Interviewer: The target is an antibiotic biosynthesis monooxygenase from Paracoccaceae: MSTQPATITAEGAGPVLEIVTFRLLDGTDEAAFLTAAAGTEALLRERGSLVRRALVRDADGLWTDVVEWTSIEAAMAAAEAVMSHPDFAPFGAMIDPGTVTMRHAPIRWRMD

The starting binder is a nanobody: EVQLVESGGGLVQAGGSLRLSCVASGIDFDLFPGAWYRQPPGNERDWVATIVGDFERFADSVKGRFTVSRDNAKNTLYLQMNSLEPEDTATYYCWDFPNQIWGQGTLVTVSS

Modelled complex:
């Protein structure tokens, strides 16, 4: 029986976590923002490579959108398709673009 | 290599107009979400305008005087500034979300 450590995957070959932090433009209604975020769900799921997503906000108003993709290639393809898509625009237009940071990190270990 | 180059700044009399350009090079896709910021002398960088798809947003201080547009064939983002006031004096920057970079800026000076 072969046991393969959960932390050993080929770099760049396995699932990645996309981590995006940002603030909203002043005067943005949170309910409207969440509605716009939900409007992106079908767009993201049609890629076939989405594993999970959570959109969170801390007490100081910093938002974090965390998305797991099956590969870095999937994440990059999704980003390209999403930013030009009409369903993204209502969501993207509420974000203060200069506050956005984005990282992609290969998952080296996780538990469910 | 990805670069953003702003141009079109200069000295202008109050009430005048300028059109700023931001040209992206080293990439094949749009500057989107596209955004303009400005940094008045001795102050923080302030958001001016955003364009995402068909959605445009403006800071209250420039609404009705500035417009934003793009030419995808030229990979260029524009800011049309009309009815300029001395308080519009600043270095103007564009922001490219996919690459998370700023340009070098173009100085606009509005004299009374």
């Amino acid at each position: 029986m072969s046991t393969q450590p959960a932390t050993i995957t080929a770099e760049g070959a396995g699932p990645v976590l996309e981590i995006v932090t940002f603030r909203l433009l002043d005067g943005t209604d949170e309910a409207a923002f969440l509605t716009a975020a939900a409007g992106t769900e079908a767009l993201l799921r049609e890629r076939g490579s989405l594993v999970r997503r959570a959109l969170v906000r801390d007490a100081d108003g910093l938002w974090t959108d965390v998305v797991e993709w099956t590969s870095i290639e999937a994440a990059m393809a999704a980003a390209e398709a999403v930013m030009s898509h009409p369903d993204f625009a209502p969501f993207g237009a509420m974000i203060d673009p200069g506050t956005v940071t984005m990282r992609h990190a290969p998952i080296r270990w996780r538990m469910d | 290599e990805v670069q953003l180059v702003e141009s079109g700044g200069g000295l202008v009399q109050a009430g005048g107009s300028l059109r700023l350009s931001c040209v992206a090079s080293g990439i094949d896709f749009d500057l989107f979400p596209g955004a303009w910021y400005r940094q008045p002398p001795g102050n923080e960088r302030d958001w001016v305008a955003t364009i995402v798809g068909d959605f445009e947003r403006f800071a209250d201080s420039v609404k009705g005087r500035f417009t934003v547009s793009r030419d995808n064939a030229k990979n260029t983002l524009y800011l049309q500034m009309n009815s300029l006031e001395p308080e519009d004096t600043a270095t103007y920057y564009c922001w490219d979300f996919p690459n998370q970079i700023w340009g070098q800026g173009t100085l606009v000076t509005v004299s009374s």

Where do they meet?

Designer: On a mostly nonpolar target surface, running from helical M83, F88, A89 and A93 through P97 and G98 to V100 and M102, with L25 alongside. All structures and binding outcomes here come from computation, and none is measured. Numbering is sequential along each chain, with no antibody scheme, and substitutions always refer to the binder.

Interviewer: The first step is P33W, in CDR1. What happens?

Designer: The proline touches only target M83. With tryptophan, predicted affinity increases greatly, making this the best design so far. The indole reaches target M83, F88, G92, I95 and P97, probably filling space that proline leaves empty. Binder F32 also settles against target M83 and S84.

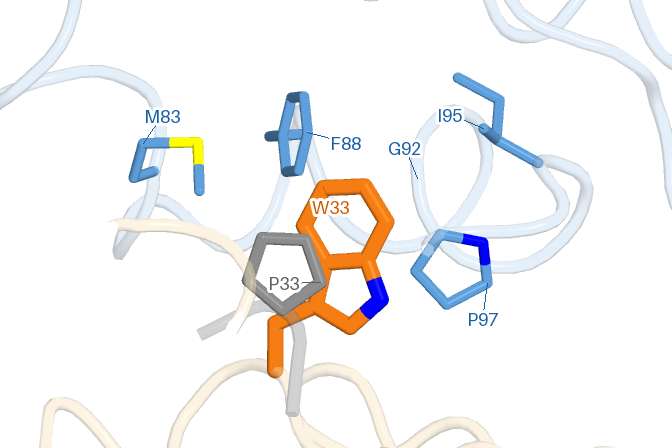
P33W beside target M83, F88, G92, I95 and P97, with the old side chain gray, the new one orange and the target blue. The close-ups each come from a single predicted structure, whose polar contacts are dashed; only those that persist from model to model count as bonds in the text.

Interviewer: Next, F32W/W33F swaps those aromatics. Binder F32 lies against target M83, S84, H85 and A89, beside that tryptophan.

Designer: The swap comes out behind in the prediction. W32 keeps only target M83 and S84, while F33 lets go of M83 and I95. Either loss could be responsible.

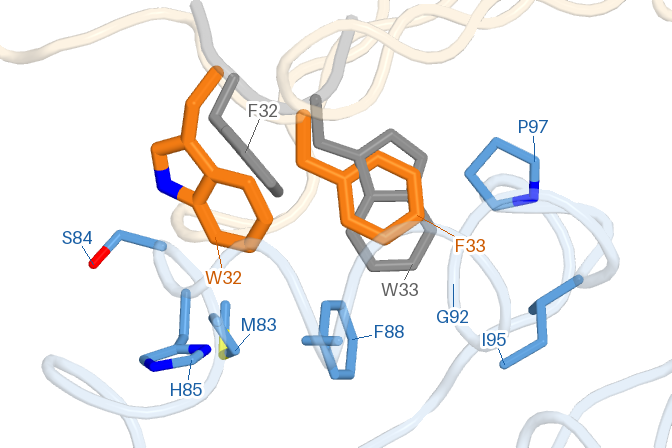
F32W/W33F with target M83, S84, H85, F88 and I95.

Interviewer: What about R57F/W95N?

Designer: R57, in CDR2, touches target L25 and A93 and hydrogen-bonds to the A93 backbone. W95, in CDR3, covers target P97 and G98, bonding to the P97 backbone. Predicted affinity is far lower, and no reliable pose emerges. Phenylalanine cannot supply arginine's hydrogen bond, and asparagine lacks tryptophan's broad face, but their effects cannot be separated.

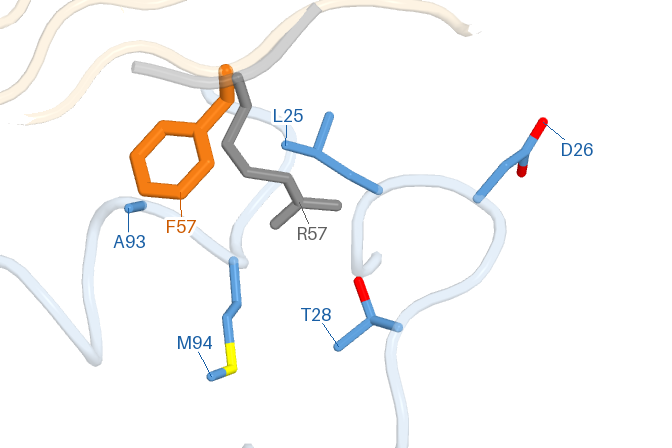
R57F, laid onto the earlier pose, near target L25, A93 and M94.

Interviewer: How does W33Y fare, replacing the indole that spans target M83 to P97?

Designer: It is a much poorer predicted binder. Tyrosine gains a hydrogen bond to the target G92 backbone but loses F88 and I95. Broad nonpolar coverage seems to matter more here than that bond.

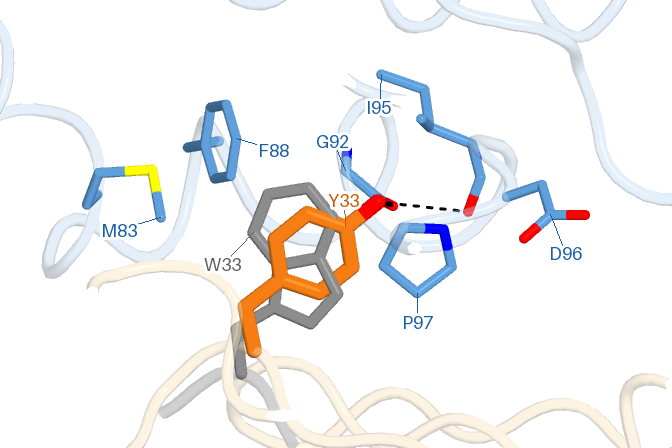
W33Y among target M83, F88, G92, I95 and P97.

Interviewer: Then F32L/A35P, both in CDR1. F32 rests on the target around M83 and S84, and A35 just grazes target P97.

Designer: The pair is predicted to destabilize the complex severely, and the binder's placement becomes uncertain. Proline might distort the strand around binder position 35, though this step doesn't isolate it.

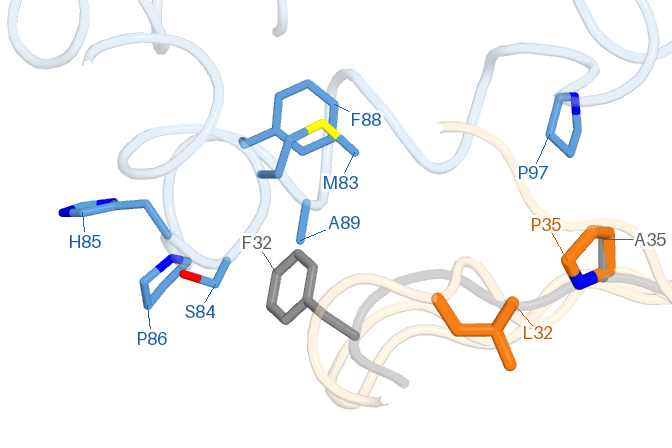
F32L/A35P, overlaid on the earlier pose, with target M83, S84, A89 and P97.

Interviewer: And F29R/F97V?

Designer: F29, in CDR1, has no lasting target contact, while F97, in CDR3, touches target M83 and V100. Predicted affinity is higher, so this becomes the best design so far. R29 brushes target E80, and V97 sits against target P97 and V100. Binder A35 and T50 now pack against target P97 as W33 leaves it, and binder Q100 bonds to the target V100 backbone. Valine may allow closer seating, but the arginine's charge could also contribute.

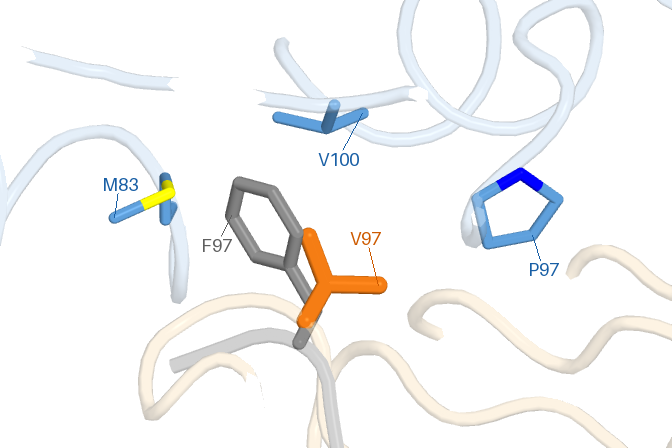
F97V beside target M83, P97 and V100.

Interviewer: In CDR2, T50 now touches target P97 and G53 skims target A89. What does T50R/G53S do?

Designer: It comes out far behind in the prediction, without a dependable pose. Arginine may be too long for that spot, or the loop may need glycine's flexibility.

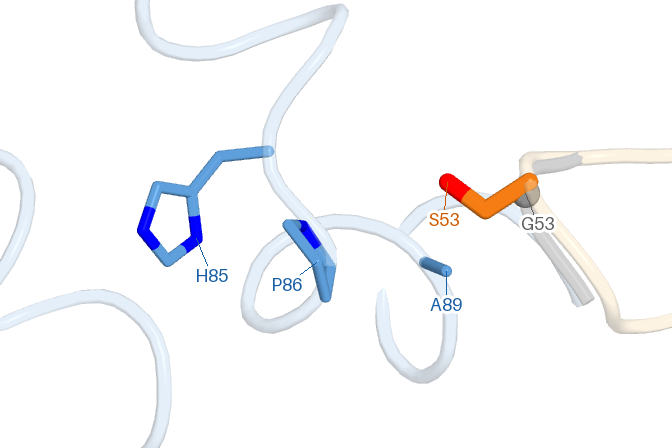
G53S, placed on the earlier pose, near target H85, P86 and A89.

Interviewer: P98R replaces a CDR3 proline that leans on target M83. Any effect?

Designer: Predicted affinity is essentially unchanged, and the proline stays. Arginine trades the M83 contact for a salt bridge with target E80. Exposed charges interact well with water already, so pairing them may gain little.

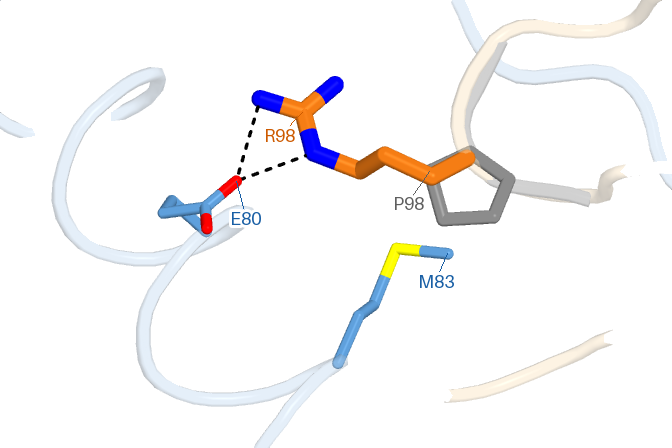
P98R with target E80 and M83.

Interviewer: Now A35W/W95F. Both binder residues touch target P97, and W95 also covers G98 and bonds to the P97 backbone.

Designer: Predicted affinity decreases sharply, and no convincing pose is found. Phenylalanine cannot make that bond, and tryptophan at binder position 35 could crowd the target's proline. Neither explanation is established.

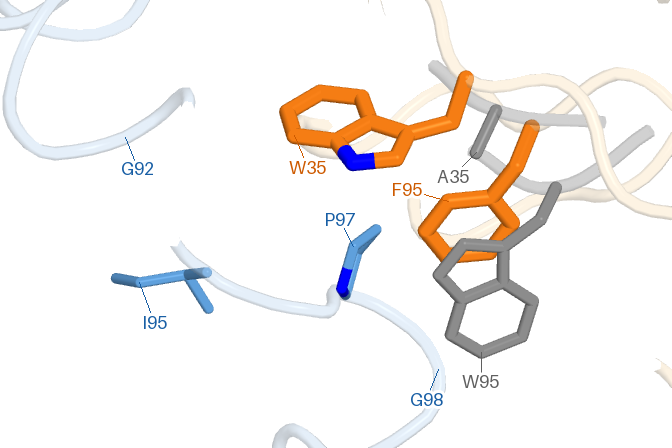
A35W/W95F around target G92, I95, P97 and G98.

Interviewer: What of T50N, changing only the threonine against target P97?

Designer: That is a poorer predicted binder. Asparagine keeps P97 and adds hydrogen bonds to the target backbone at A93 and I95, so the contacts don't explain the drop. Perhaps burying its amide costs more than the bonds repay.

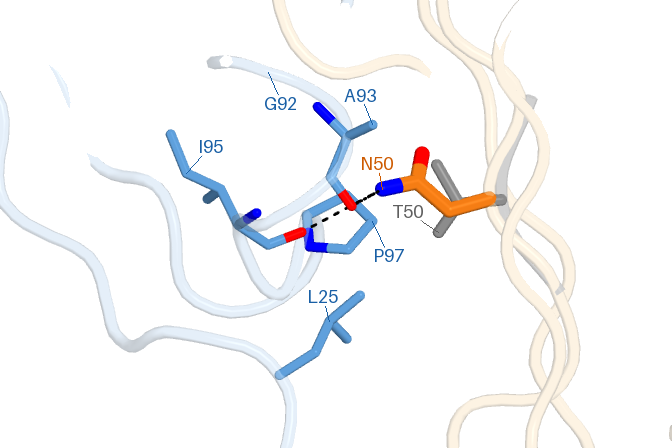
T50N near target G92, A93, I95 and P97.

Interviewer: Consider R57V/V97L. R57 holds target L25 and A93, and V97 meets target P97 and V100.

Designer: Together they are predicted to destabilize the complex greatly. V57 still touches target A93 but loses L25 and the backbone hydrogen bond, and L97 retains only target V100. Both sites lose contact, so both may contribute.

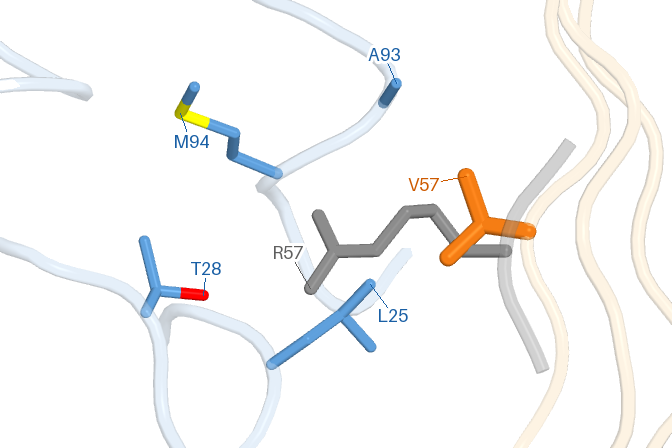
R57V beside target L25, A93 and M94.

Interviewer: How about F55L/W95A?

Designer: F55, in CDR2, covers target A89, P90 and A93, and W95 has its packing and hydrogen bond at target P97 and G98. The prediction comes out about level, and neither substitution is kept. Leucine preserves phenylalanine's contacts. Alanine makes no steady contact, while binder Y37 picks up target P97. So W95 appears less essential than its contacts suggest, and the earlier losses involving it may owe much to the accompanying substitutions.

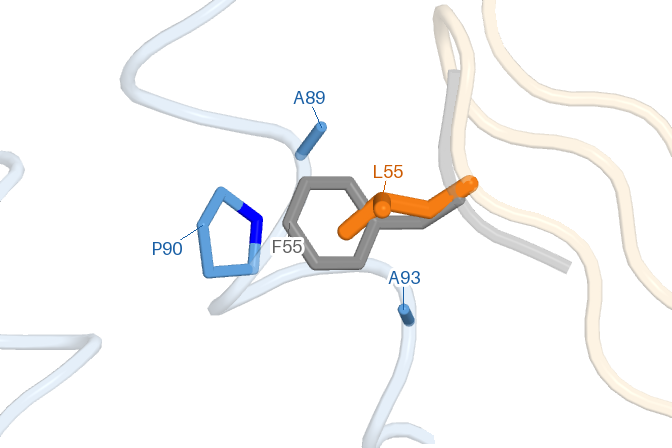
F55L with target A89, P90 and A93.

Interviewer: Next is F32Y/V52Y. F32 touches target M83, S84, H85 and A89, and V52, in CDR2, touches target F88, A89 and A93.

Designer: Predicted affinity is much lower. Y32 loses target H85 and A89. Y52 bonds to the target M83 backbone but leaves A93, and binder W33 loses target F88. The larger residue at 52 may be intruding on the tryptophan's space.

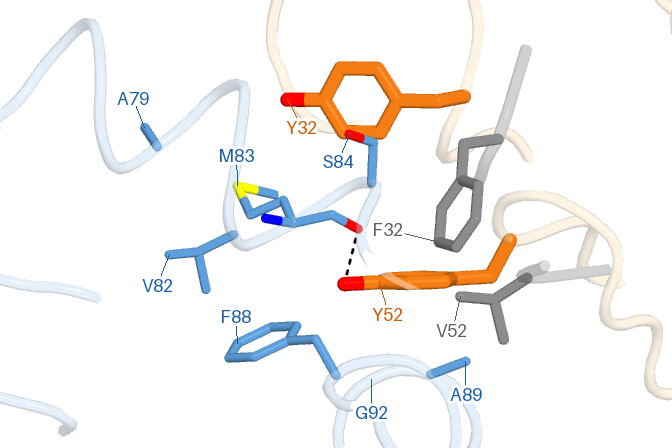
F32Y/V52Y against target M83, S84, F88, A89 and G92.

Interviewer: And V97Y, at the valine touching target P97 and V100?

Designer: It falls well behind in the prediction. Tyrosine touches target M83 and V100, as the original phenylalanine did. Binder A35 and T50 lose target P97, while W33 regains it. This resembles the earlier arrangement, suggesting that a ring here prevents close seating.

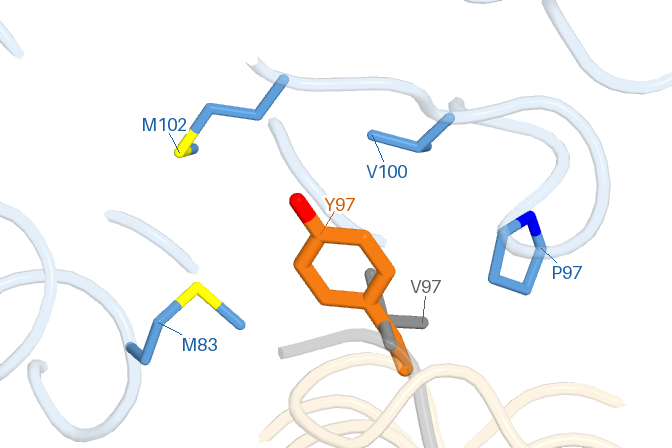
V97Y with target M83, P97, V100 and M102.

Interviewer: T50A/P98F changes the threonine on target P97 and the proline on target M83. What follows?

Designer: Predicted affinity decreases. F98 spreads over target A79, E80 and M83, but A50 hardly reaches target P97. Thinner packing there may outweigh the added surface, or CDR3 may miss proline's rigidity.

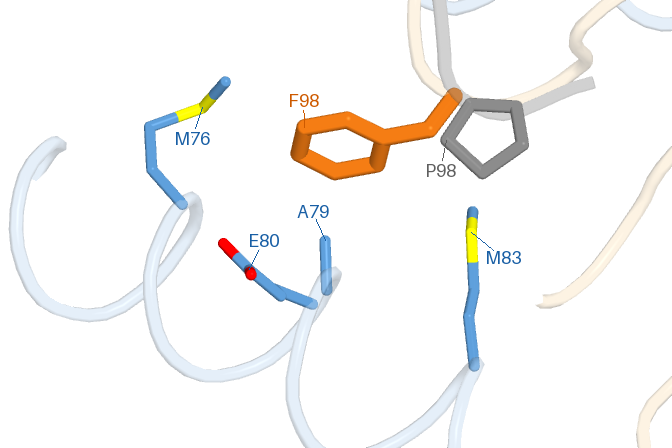
P98F near target A79, E80 and M83.

Interviewer: What about F32I/F55N? These rings cover target M83, S84, H85 and A89, and target A89, P90 and A93, respectively.

Designer: There is no clear change in predicted affinity, so the best design so far stands. I32 keeps only target M83, N55 keeps only target A89, and binder R57 loses target L25. Neither ring seems necessary, despite all it touches.

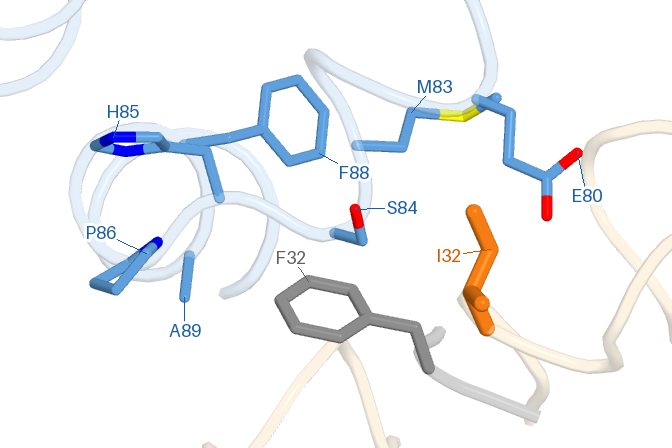
F32I beside target M83, S84, H85 and A89.

Interviewer: Now V97L by itself, again between target P97 and V100.

Designer: It is predicted to destabilize the complex, though less severely than tyrosine. Leucine keeps both contacts, but binder T50 loses target P97 and binder F32 loses target H85. Even a little extra length apparently disturbs the neighbors' fit.

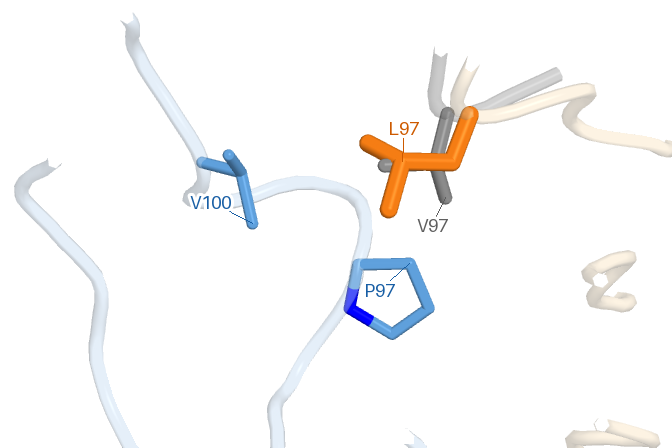
V97L with target P97 and V100.

Interviewer: And F32S/F55I, at the phenylalanines lying over target M83 to A89 and A89 to A93?

Designer: This comes out ahead in the prediction and is carried forward. S32 touches only target S84, I55 retains target A89, P90 and A93, and binder R57 loses target L25. The contacts don't account for the gain. Serine may suit a partly exposed position while isoleucine preserves nonpolar packing, but neither is assessed alone.

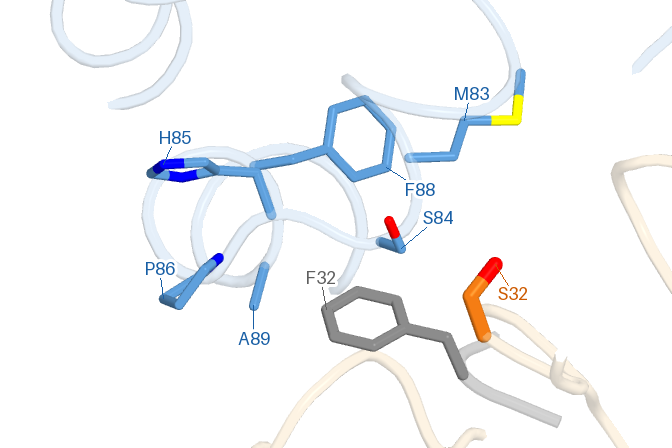
F32S near target M83, S84, H85 and A89.

Interviewer: Which design is best overall?

Designer: The one carrying F29R/F32S/P33W/F55I/F97V, a far better predicted binder than the start, with a confidently modelled interface: EVQLVESGGGLVQAGGSLRLSCVASGIDRDLSWGAWYRQPPGNERDWVATIVGDIERFADSVKGRFTVSRDNAKNTLYLQMNSLEPEDTATYYCWDVPNQIWGQGTLVTVSS

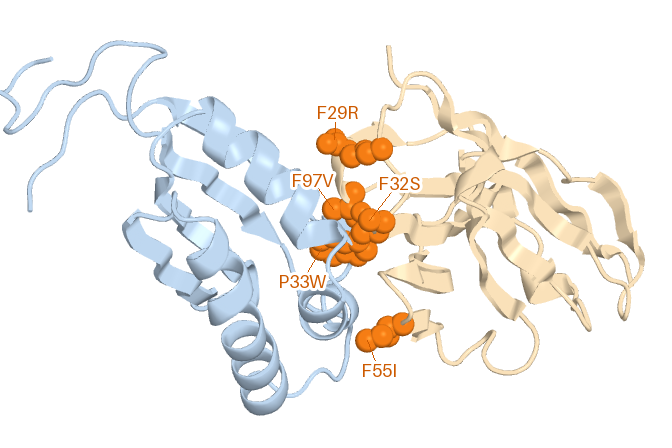
The final complex, with the target pale blue, the binder pale orange and side chains differing from the start as orange spheres.

Interviewer: So what does this target want from a binder?

Designer: The predictions favor a large nonpolar anchor with compact neighbors. The anchor is tryptophan at binder position 33, against target M83, F88, G92, I95 and V100. Around target P97, they favor valine at binder position 97 and threonine at 50. The best design also keeps binder A35 there, and V52 against target F88, A89 and A93, although changes at those two positions only come in pairs.

Binder Y37, R57, W95 and Q100 hydrogen-bond to the target backbone, with Y37 also bonding to target D96, though W95 looks replaceable. At the edge, binder R29 forms a salt bridge with target E80. Binder positions 32 and 55 need no rings, and serine with isoleucine is the favored combination.

The predictions argue against smaller aromatics at binder position 33, larger residues at 97 and, less certainly, bulk at 35, 50 or 52. They also warn against giving up a close nonpolar fit for an extra hydrogen bond.